Researcher: The target is the anaerobic ribonucleoside-triphosphate reductase activating protein from Bacteroidales, or possibly one domain of it. The binder is a 91-residue minibinder.

Target sequence: MVRYHNFDVVFAEIPGETTLALNITGCPNRCPGCHSPHLQADEGRVLDEAELLGLLARYGRSVTCVAFMGGDAGPHKIARLAGTVRKTCPELRTAWYSGREELPEGFEAAAFDYVKLGGWVEALGPLTAPTTNQRLYRIEPDGTMEDITKLFRRKP

Starting binder: GRRRLVVRAPIAPGVSVETVRRRGASDASLEEAIFSRPSKAPEYDVKVKVKIKPEYVEAIIEGEMNVSDRNAEAIKNAVELFLQENYLSPQ

Co-folded model of the target and the binder:
Amino acid sequence: MVRYHNFDVVFAEIPGETTLALNITGCPNRCPGCHSPHLQADEGRVLDEAELLGLLARYGRSVTCVAFMGGDAGPHKIARLAGTVRKTCPELRTAWYSGREELPEGFEAAAFDYVKLGGWVEALGPLTAPTTNQRLYRIEPDGTMEDITKLFRRKP
Amino acid sequence: GRRRLVVRAPIAPGVSVETVRRRGASDASLEEAIFSRPSKAPEYDVKVKVKIKPEYVEAIIEGEMNVSDRNAEAIKNAVELFLQENYLSPQ
């Protein structure tokens, strides 16, 4: 069961997108210096299909992308929710922010336009840092993953 | 490229300009809400100007925006929704 604590409309997390960011709870990662320790608890509102569709109805005109921020405890459940977004609102892009180093076996990557991989390592910094271990990928329809992390470092 | 986005959000009947100001509607509050994220996207180099009029709030977002026309429209809609939810409703 997928739960989320809150959501935000954000403008920087996926370059070039205005994004409904769903902050998923139940994070299994125990990263030292974690910015969001309250997301480690199995708490929050259930993010089922009805809840997701309600958010899309309210915010769909105000975003270009829906991002699942977390959910490493149930990656295939995240992919199913992303599939619901694509079926219901095919004009919206979908994204996953994962702390995993690689996609899980059998993962439905075609449900996403973007995936961020790499856990939080304080010494290496965030996606905007040149030292970061984290990578943002754009996923093509054929499943090819293009590393687009450099987009966090371009000037406007 | 350079863009100028103009958002005009109506103030609900019975809500005064004084109430809107007391709720914190300003250049700074809107700029912080939209453009001051920890992972600030480099595609935005903009200034925000908020004008509070008797019947509506006008937000002008101007500067460099390396975004599609569709994303620019989504930004306008997001700003309008943000203003309505935080400053302009009867509550």
């Amino acid at each position: 069961m997928v739960r989320y604590h809150n959501f935000d409309v954000v403008f920087a997390e996926i370059p070039g997108e205005t994004t409904l960011a769903l902050n998923i709870t139940g994070c299994p990662n125990r990263c030292p210096g974690c910015h969001s320790p309250h997301l480690q608890a199995d708490e929050g509102r259930v993010l089922d299909e009805a809840e997701l569709l309600g958010l899309l109805a309210r915010y769909g005109r105000s975003v270009t992308c829906v991002a699942f921020m977390g959910g490493d405890a149930g990656p295939h459940k995240i992919a199913r929710l992303a599939g619901t977004v694509r079926k219901t609102c095919p004009e919206l892009r979908t994204a996953w922010y994962s702390g995993r180093e690689e996609l899980p076996e059998g993962f439905e990557a075609a449900a996403f336009d973007y995936v961020k991989l790499g856990g939080w390592v304080e010494a290496l910094g965030p996606l905007t840092a040149p030292t970061t271990n984290q990578r943002l990928y754009r996923i093509e329809p054929d499943g090819t993953m293009e590393d687009i992390t450099k987009l966090f470092r371009r000037k406007p | 490229g350079r863009r100028r986005l103009v958002v005009r959000a109506p103030i609900a009947p019975g809500v005064s300009v004084e109430t809107v100001r007391r709720r914190g509607a300003s250049d700074a509050s809107l700029e912080e809400a939209i453009f001051s994220r920890p992972s600030k996207a480099p595609e935005y180099d903009v200034k925000v100007k908020v004008k509070i009029k008797p019947e509506y709030v006008e937000a002008i977002i101007e500067g460099e925006m390396n975004v599609s026309d569709r994303n620019a429209e989504a930004i306008k809609n997001a700003v309008e929704l943000f203003l309505q939810e935080n400053y302009l409703s009867p509550q």

Where do they meet?

Modeller: The site includes the target's loops around Phe11 and Thr18, its stretch from Arg58 to Thr64, and its tail around Arg154. The binder covers these mainly with its second and third helices and a loop. All structures and outcomes here are computed, and none is an experimental measurement.

Researcher: The first trial changes the binder's serine 26 to threonine and leucine 81 to isoleucine. What happens?

Modeller: Ser26, in a loop, has no stable target contact, while Leu81, in the third helix, rests on target Tyr59. The variant ranks lower, with no reliable pose. Isoleucine branches close to the backbone and may suit this helix less well, but the mutations are not tested separately.

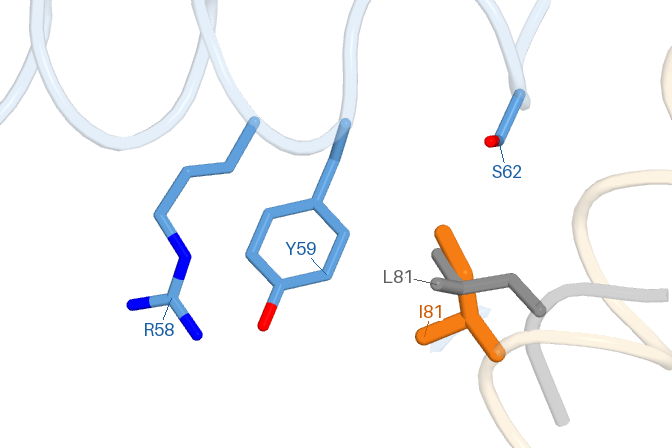
Binder leucine 81 to isoleucine near target Arg58, Tyr59 and Ser62, with the old side chain gray, the new one orange and the target blue. These views use one predicted model apiece and draw its polar contacts as dashes; the text counts only contacts that most of the models share.

Researcher: What about glutamate 64 to glutamine with alanine 74 to glycine?

Modeller: Strand residue Glu64 touches target Pro156, and Ala74, in the third helix, meets target Val63. The pair is predicted to diminish binding sharply, and the binder's placement becomes uncertain. Glycine removes a packing methyl group and loosens helices, so it is a plausible cause.

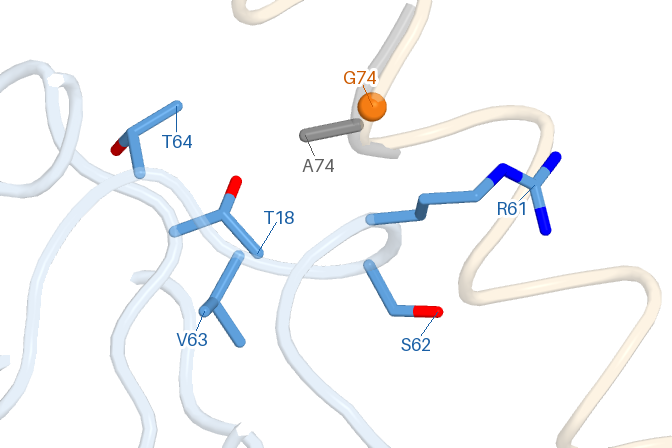
Binder alanine 74 to glycine, overlaid on the earlier pose, near target Ser62, Val63 and Thr64.

Researcher: And serine 39 to isoleucine with alanine 74 to serine?

Modeller: Ser39, in the second helix, only grazes target Ala12, and Ala74 lies against target Val63. By the model, this variant is less likely to bind, and it has no dependable pose. Both replacements of Ala74 accompany losses, suggesting that a small nonpolar group fits there, though neither comes alone.

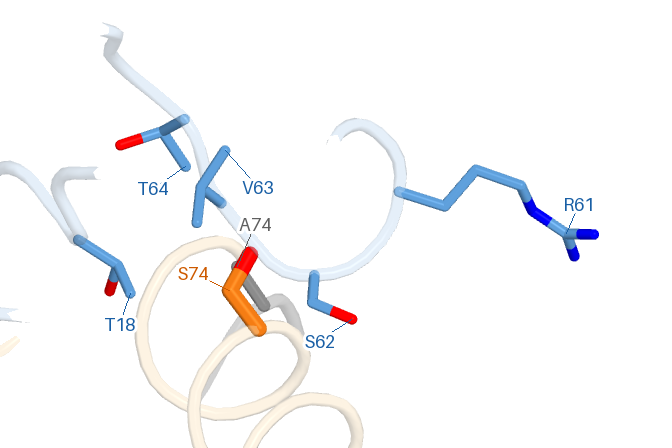
Binder alanine 74 to serine near target Ser62, Val63 and Thr64.

Researcher: Suppose we change arginine 37 to lysine and glutamate 64 to glutamine.

Modeller: Arg37, in the second helix, hydrogen-bonds to the backbone of target Val9, and Glu64 touches target Pro156. The combination is predicted to boost binding and becomes the best design so far. Lys37 makes no lasting contact, and Gln64 just brushes Pro156. Binder Asn77 gains a backbone hydrogen bond with target Ser62, and binder Ala78 trades target Phe11 for Ser62. The mutated residues' own contacts do not explain the gain. Still, Gln64 appearing here makes Gly74 the likelier cause of the earlier drop.

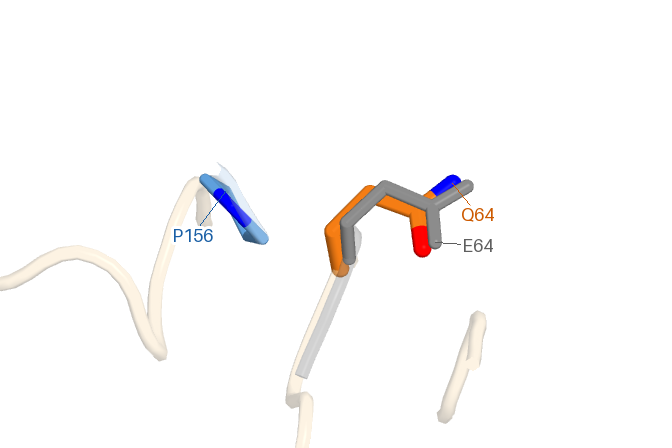
Binder glutamate 64 to glutamine beside target Pro156.

Researcher: With both mutations kept, what do proline 42 to tyrosine and asparagine 66 to tyrosine do?

Modeller: Both sit in binder loops. Pro42 leans on target Phe152, and Asn66 skims target Arg154 and Pro156. The result ranks far lower, without a credible pose. Two large rings may crowd the target's tail, or the loop may miss proline's rigidity.

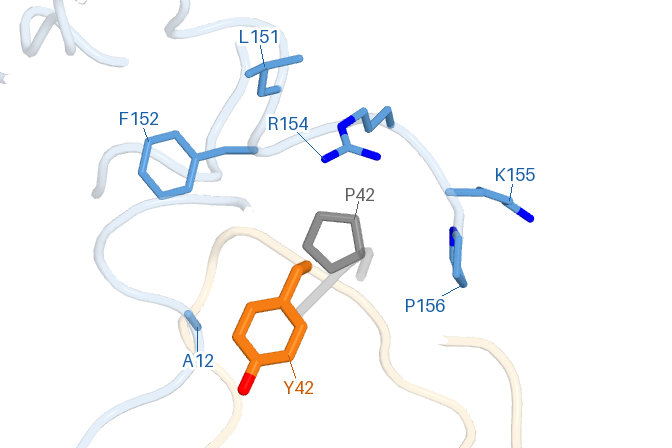
Binder proline 42 to tyrosine, overlaid on the earlier pose, near target Phe152, Arg154 and Pro156.

Researcher: How about lysine 37 to arginine with leucine 81 to isoleucine?

Modeller: Lys37 has no regular partner, and Leu81 sits against target Tyr59. Together the mutations are predicted to be very harmful, and no trustworthy pose emerges. Ile81 has now featured in two losses, so suspicion falls on its shape.

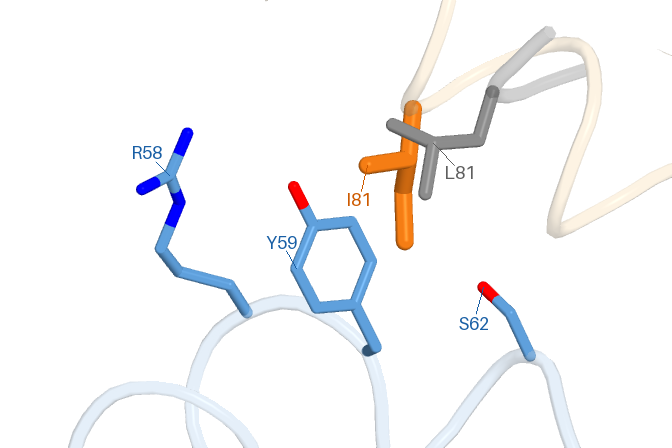
Binder leucine 81 to isoleucine near target Arg58, Tyr59 and Ser62.

Researcher: Next come glutamine 64 to leucine and glutamate 85 to aspartate.

Modeller: Gln64 lightly touches target Pro156, while Glu85, in the third helix, forms a salt bridge with target Arg58. Predicted binding is greatly diminished, and the pose is unresolved. Aspartate keeps the charge but may be too short to reach. The leucine could also contribute.

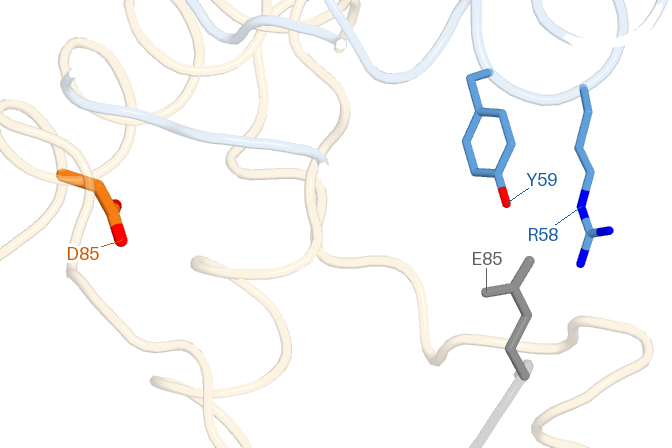
Binder glutamate 85 to aspartate, overlaid on the earlier pose, near target Arg58 and Tyr59.

Researcher: What if we change proline 42 to glutamine and glutamate 43 to phenylalanine?

Modeller: In this loop, Pro42 contacts target Phe152. Glu43 lies against target Pro15 and Gly16, hydrogen-bonds to the Gly16 backbone and forms a salt bridge with target Arg154. The variant ranks lower. Gln42 hydrogen-bonds to the backbone of target Phe11 and Glu17, and Phe43 meets Phe11. These new contacts apparently do not make up for the lost charge pair and proline.

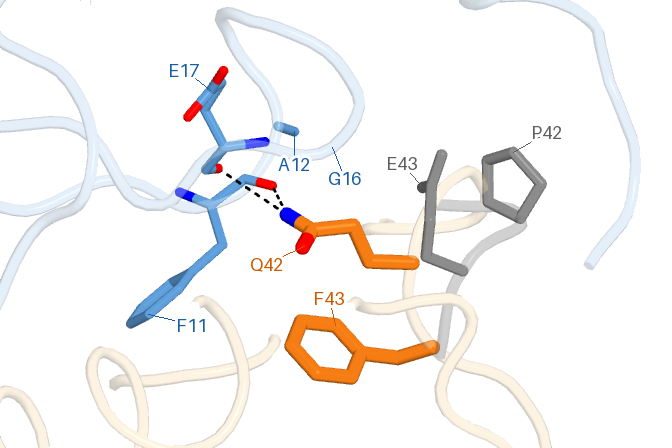
Binder proline 42 to glutamine and glutamate 43 to phenylalanine near target Phe11, Gly16 and Glu17, with the old binder overlaid on the new pose.

Researcher: And proline 38 to asparagine with leucine 81 to lysine?

Modeller: Pro38, in the second helix, has no consistent target contact, and Leu81 rests on target Tyr59. The model makes this design less likely to bind. Asn38 hardly reaches target Glu13. Lys81 still touches Tyr59 and hydrogen-bonds to the backbone of target Arg58, but it brings its positive charge near that arginine's. Repulsion may be a cost, and binder Asn77 also loses contacts with target Arg61 and Ser62.

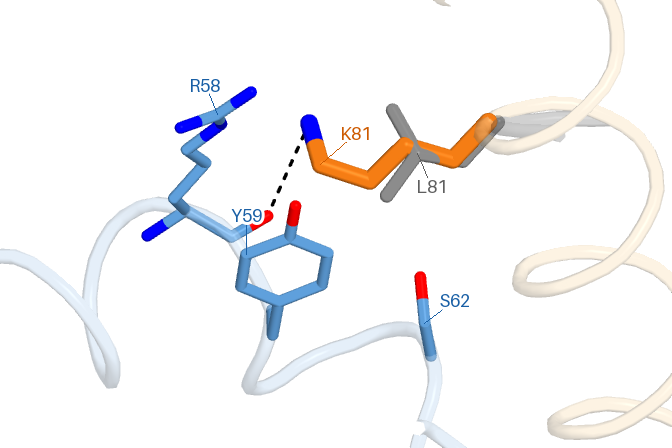
Binder leucine 81 to lysine near target Arg58, Tyr59 and Ser62.

Researcher: How do isoleucine 34 to methionine and asparagine 71 to tyrosine fare?

Modeller: Ile34, in the second helix, touches target Phe11. Asn71, in the third, hydrogen-bonds to the target's Gly16 backbone and to Thr18. The design ranks much lower and cannot be placed with confidence. Tyrosine probably cannot reproduce the bonds of a compact amide, although the methionine may share the blame.

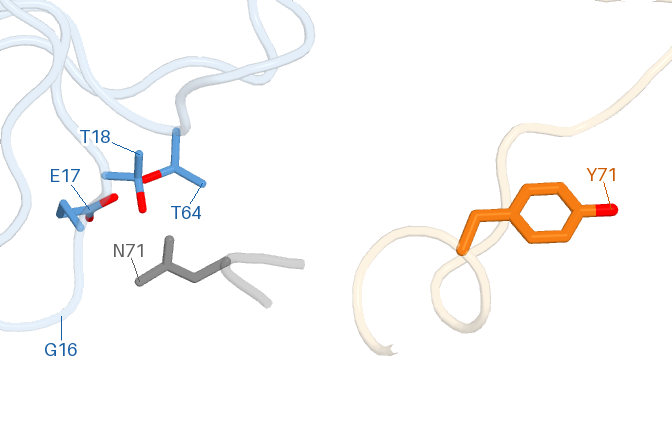
Binder asparagine 71 to tyrosine, overlaid on the earlier pose, near target Gly16, Thr18 and Thr64.

Researcher: What about lysine 37 to arginine with proline 38 to leucine?

Modeller: Neither old residue holds a stable contact with the target. This pair is predicted to boost binding greatly, making it the best design so far. Arg37 forms a salt bridge with target Asp8 and hydrogen-bonds to the backbone of target Val9. Arg37 and Leu38 both pack against target Phe11, as do binder Ala41 and Ala78, while binder Ile34 lets go of it. Leucine offers the ring a nonpolar surface, and removing proline may steady the helix. Arginine is present at the start without that salt bridge, so the two may cooperate.

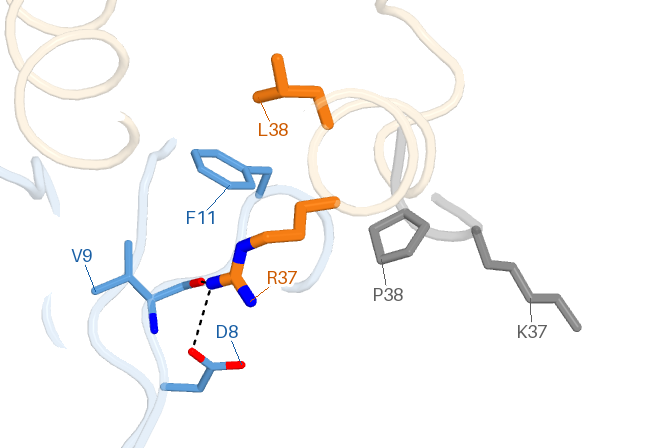
Binder lysine 37 to arginine and proline 38 to leucine near target Asp8, Val9 and Phe11, with the old binder overlaid on the new pose.

Researcher: Carrying Arg37, Leu38 and Gln64 forward, what follows from alanine 41 to glutamate and tyrosine 44 to phenylalanine?

Modeller: Both are loop residues, with Ala41 against target Phe11 and Tyr44 grazing target Pro156. By the model, binding becomes far less likely. Glu41 contacts target Phe11 and Ala12, Phe44 only brushes Phe11, and binder Asp45 leaves Pro156. A charge beside nonpolar groups may be costly, as may the missing hydroxyl.

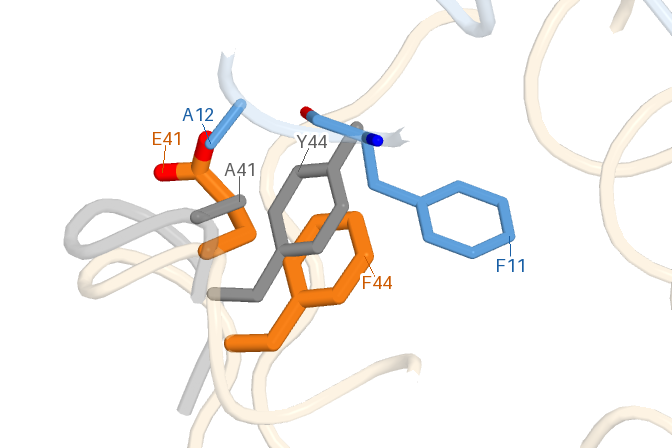
Binder alanine 41 to glutamate and tyrosine 44 to phenylalanine near target Phe11 and Ala12.

Researcher: And leucine 38 to valine with alanine 78 to serine?

Modeller: Leu38 and Ala78 meet target Phe11 from separate helices. The pair is predicted to be harmless, with no clear gain, so it is not kept. Val38 retains the ring contact, Ser78 touches target Ser62 instead, and binder Arg37 slips off Phe11. A smaller nonpolar residue seems adequate at 38, and a small neutral one at 78.

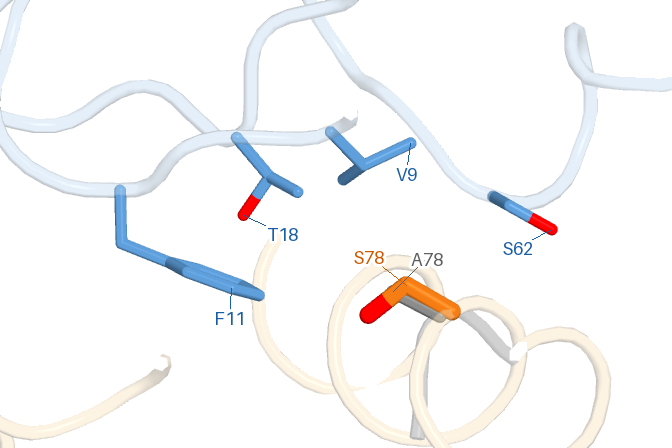
Binder alanine 78 to serine near target Val9, Phe11 and Ser62.

Researcher: What do glutamate 43 to leucine and alanine 78 to aspartate do?

Modeller: Glu43 has its salt bridge with target Arg154, and Ala78 lies against target Phe11. These mutations are predicted to be strongly harmful. Leu43 finds no steady partner, Asp78 makes only glancing contacts, and binder Arg37 loses its hold on target Asp8, Val9 and Phe11. Breaking a charge pair and putting a charge beside the ring could each matter.

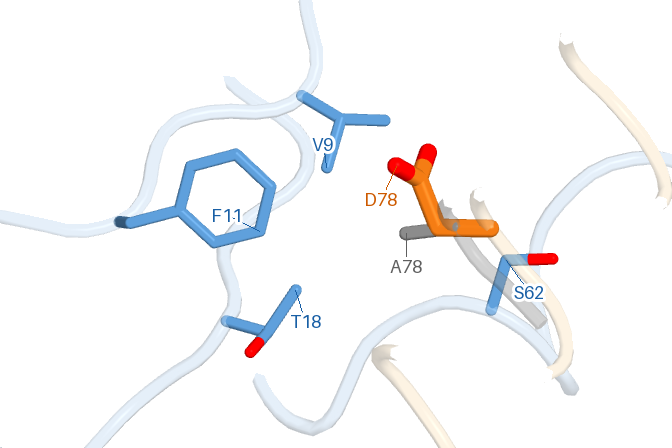
Binder alanine 78 to aspartate near target Val9, Phe11 and Ser62.

Researcher: Consider valine 6 to isoleucine and arginine 37 to phenylalanine.

Modeller: Val6, in the first strand, makes no lasting target contact, whereas Arg37 engages target Asp8, Val9 and Phe11. The variant ranks lower. Ile6 also stays out of contact. Phe37 packs against Val9 and Phe11 but supplies neither the salt bridge nor the hydrogen bond, which probably explains the decline.

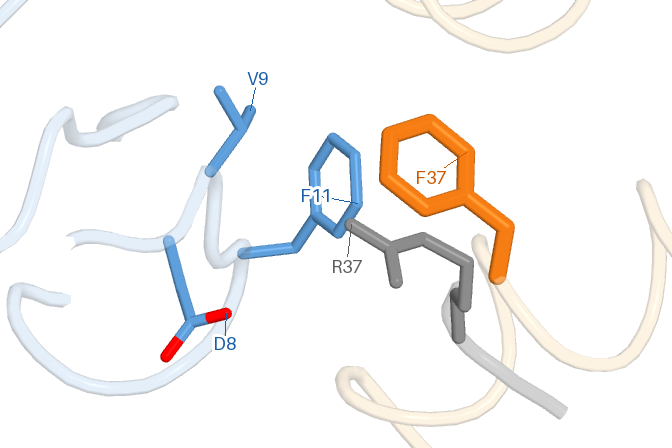
Binder arginine 37 to phenylalanine near target Asp8, Val9 and Phe11.

Researcher: And arginine 70 to glutamate with leucine 81 to glutamate?

Modeller: In the third helix, Arg70 lies against target Thr64 and Glu91, and Leu81 against target Tyr59. The pair is predicted to diminish binding severely, leaving no convincing pose. Glu70 would face the like charge of Glu91, and Glu81 would replace a nonpolar contact. Either could be responsible.

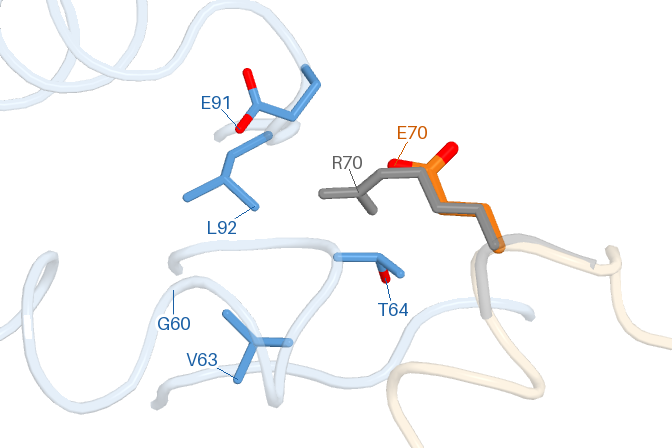
Binder arginine 70 to glutamate, overlaid on the earlier pose, near target Thr64, Glu91 and Leu92.

Researcher: Which design comes out best overall?

Modeller: The one with proline 38 to leucine and glutamate 64 to glutamine, with Arg37 restored. It ranks far higher than the start, and its predicted interface is confident.

Final binder: GRRRLVVRAPIAPGVSVETVRRRGASDASLEEAIFSRLSKAPEYDVKVKVKIKPEYVEAIIEGQMNVSDRNAEAIKNAVELFLQENYLSPQ

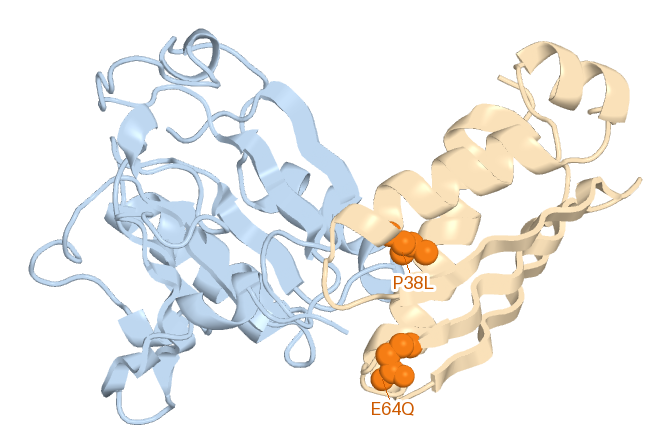
The whole final complex, with the target pale blue, the binder pale orange and the side chains that differ from the start as orange spheres.

Researcher: So what does this target want from a binder?

Modeller: The predictions favor nonpolar packing around target Phe11, from leucine or valine at binder position 38 together with Ala41, Ile75 and a small neutral residue at 78. Around that patch they favor binder Arg37 facing target Asp8 and Val9, binder Glu43 facing target Arg154, and binder Gln64 beside target Pro156.

Along the binder's third helix, they favor Arg70 near target Glu91, Asn71 bonding to target Gly16 and Thr18, Ala74 against target Val63, Asn77 bonding to the backbone of target Arg61, and Leu81 and Glu85 at target Tyr59.

They disfavor acids at binder positions 41, 70 and 78, bulky rings at 42 and 71, glycine or serine at 74, a shorter side chain at 85, and isoleucine or a charge at 81. Every trial pairs two mutations, so these preferences for single positions remain inferences.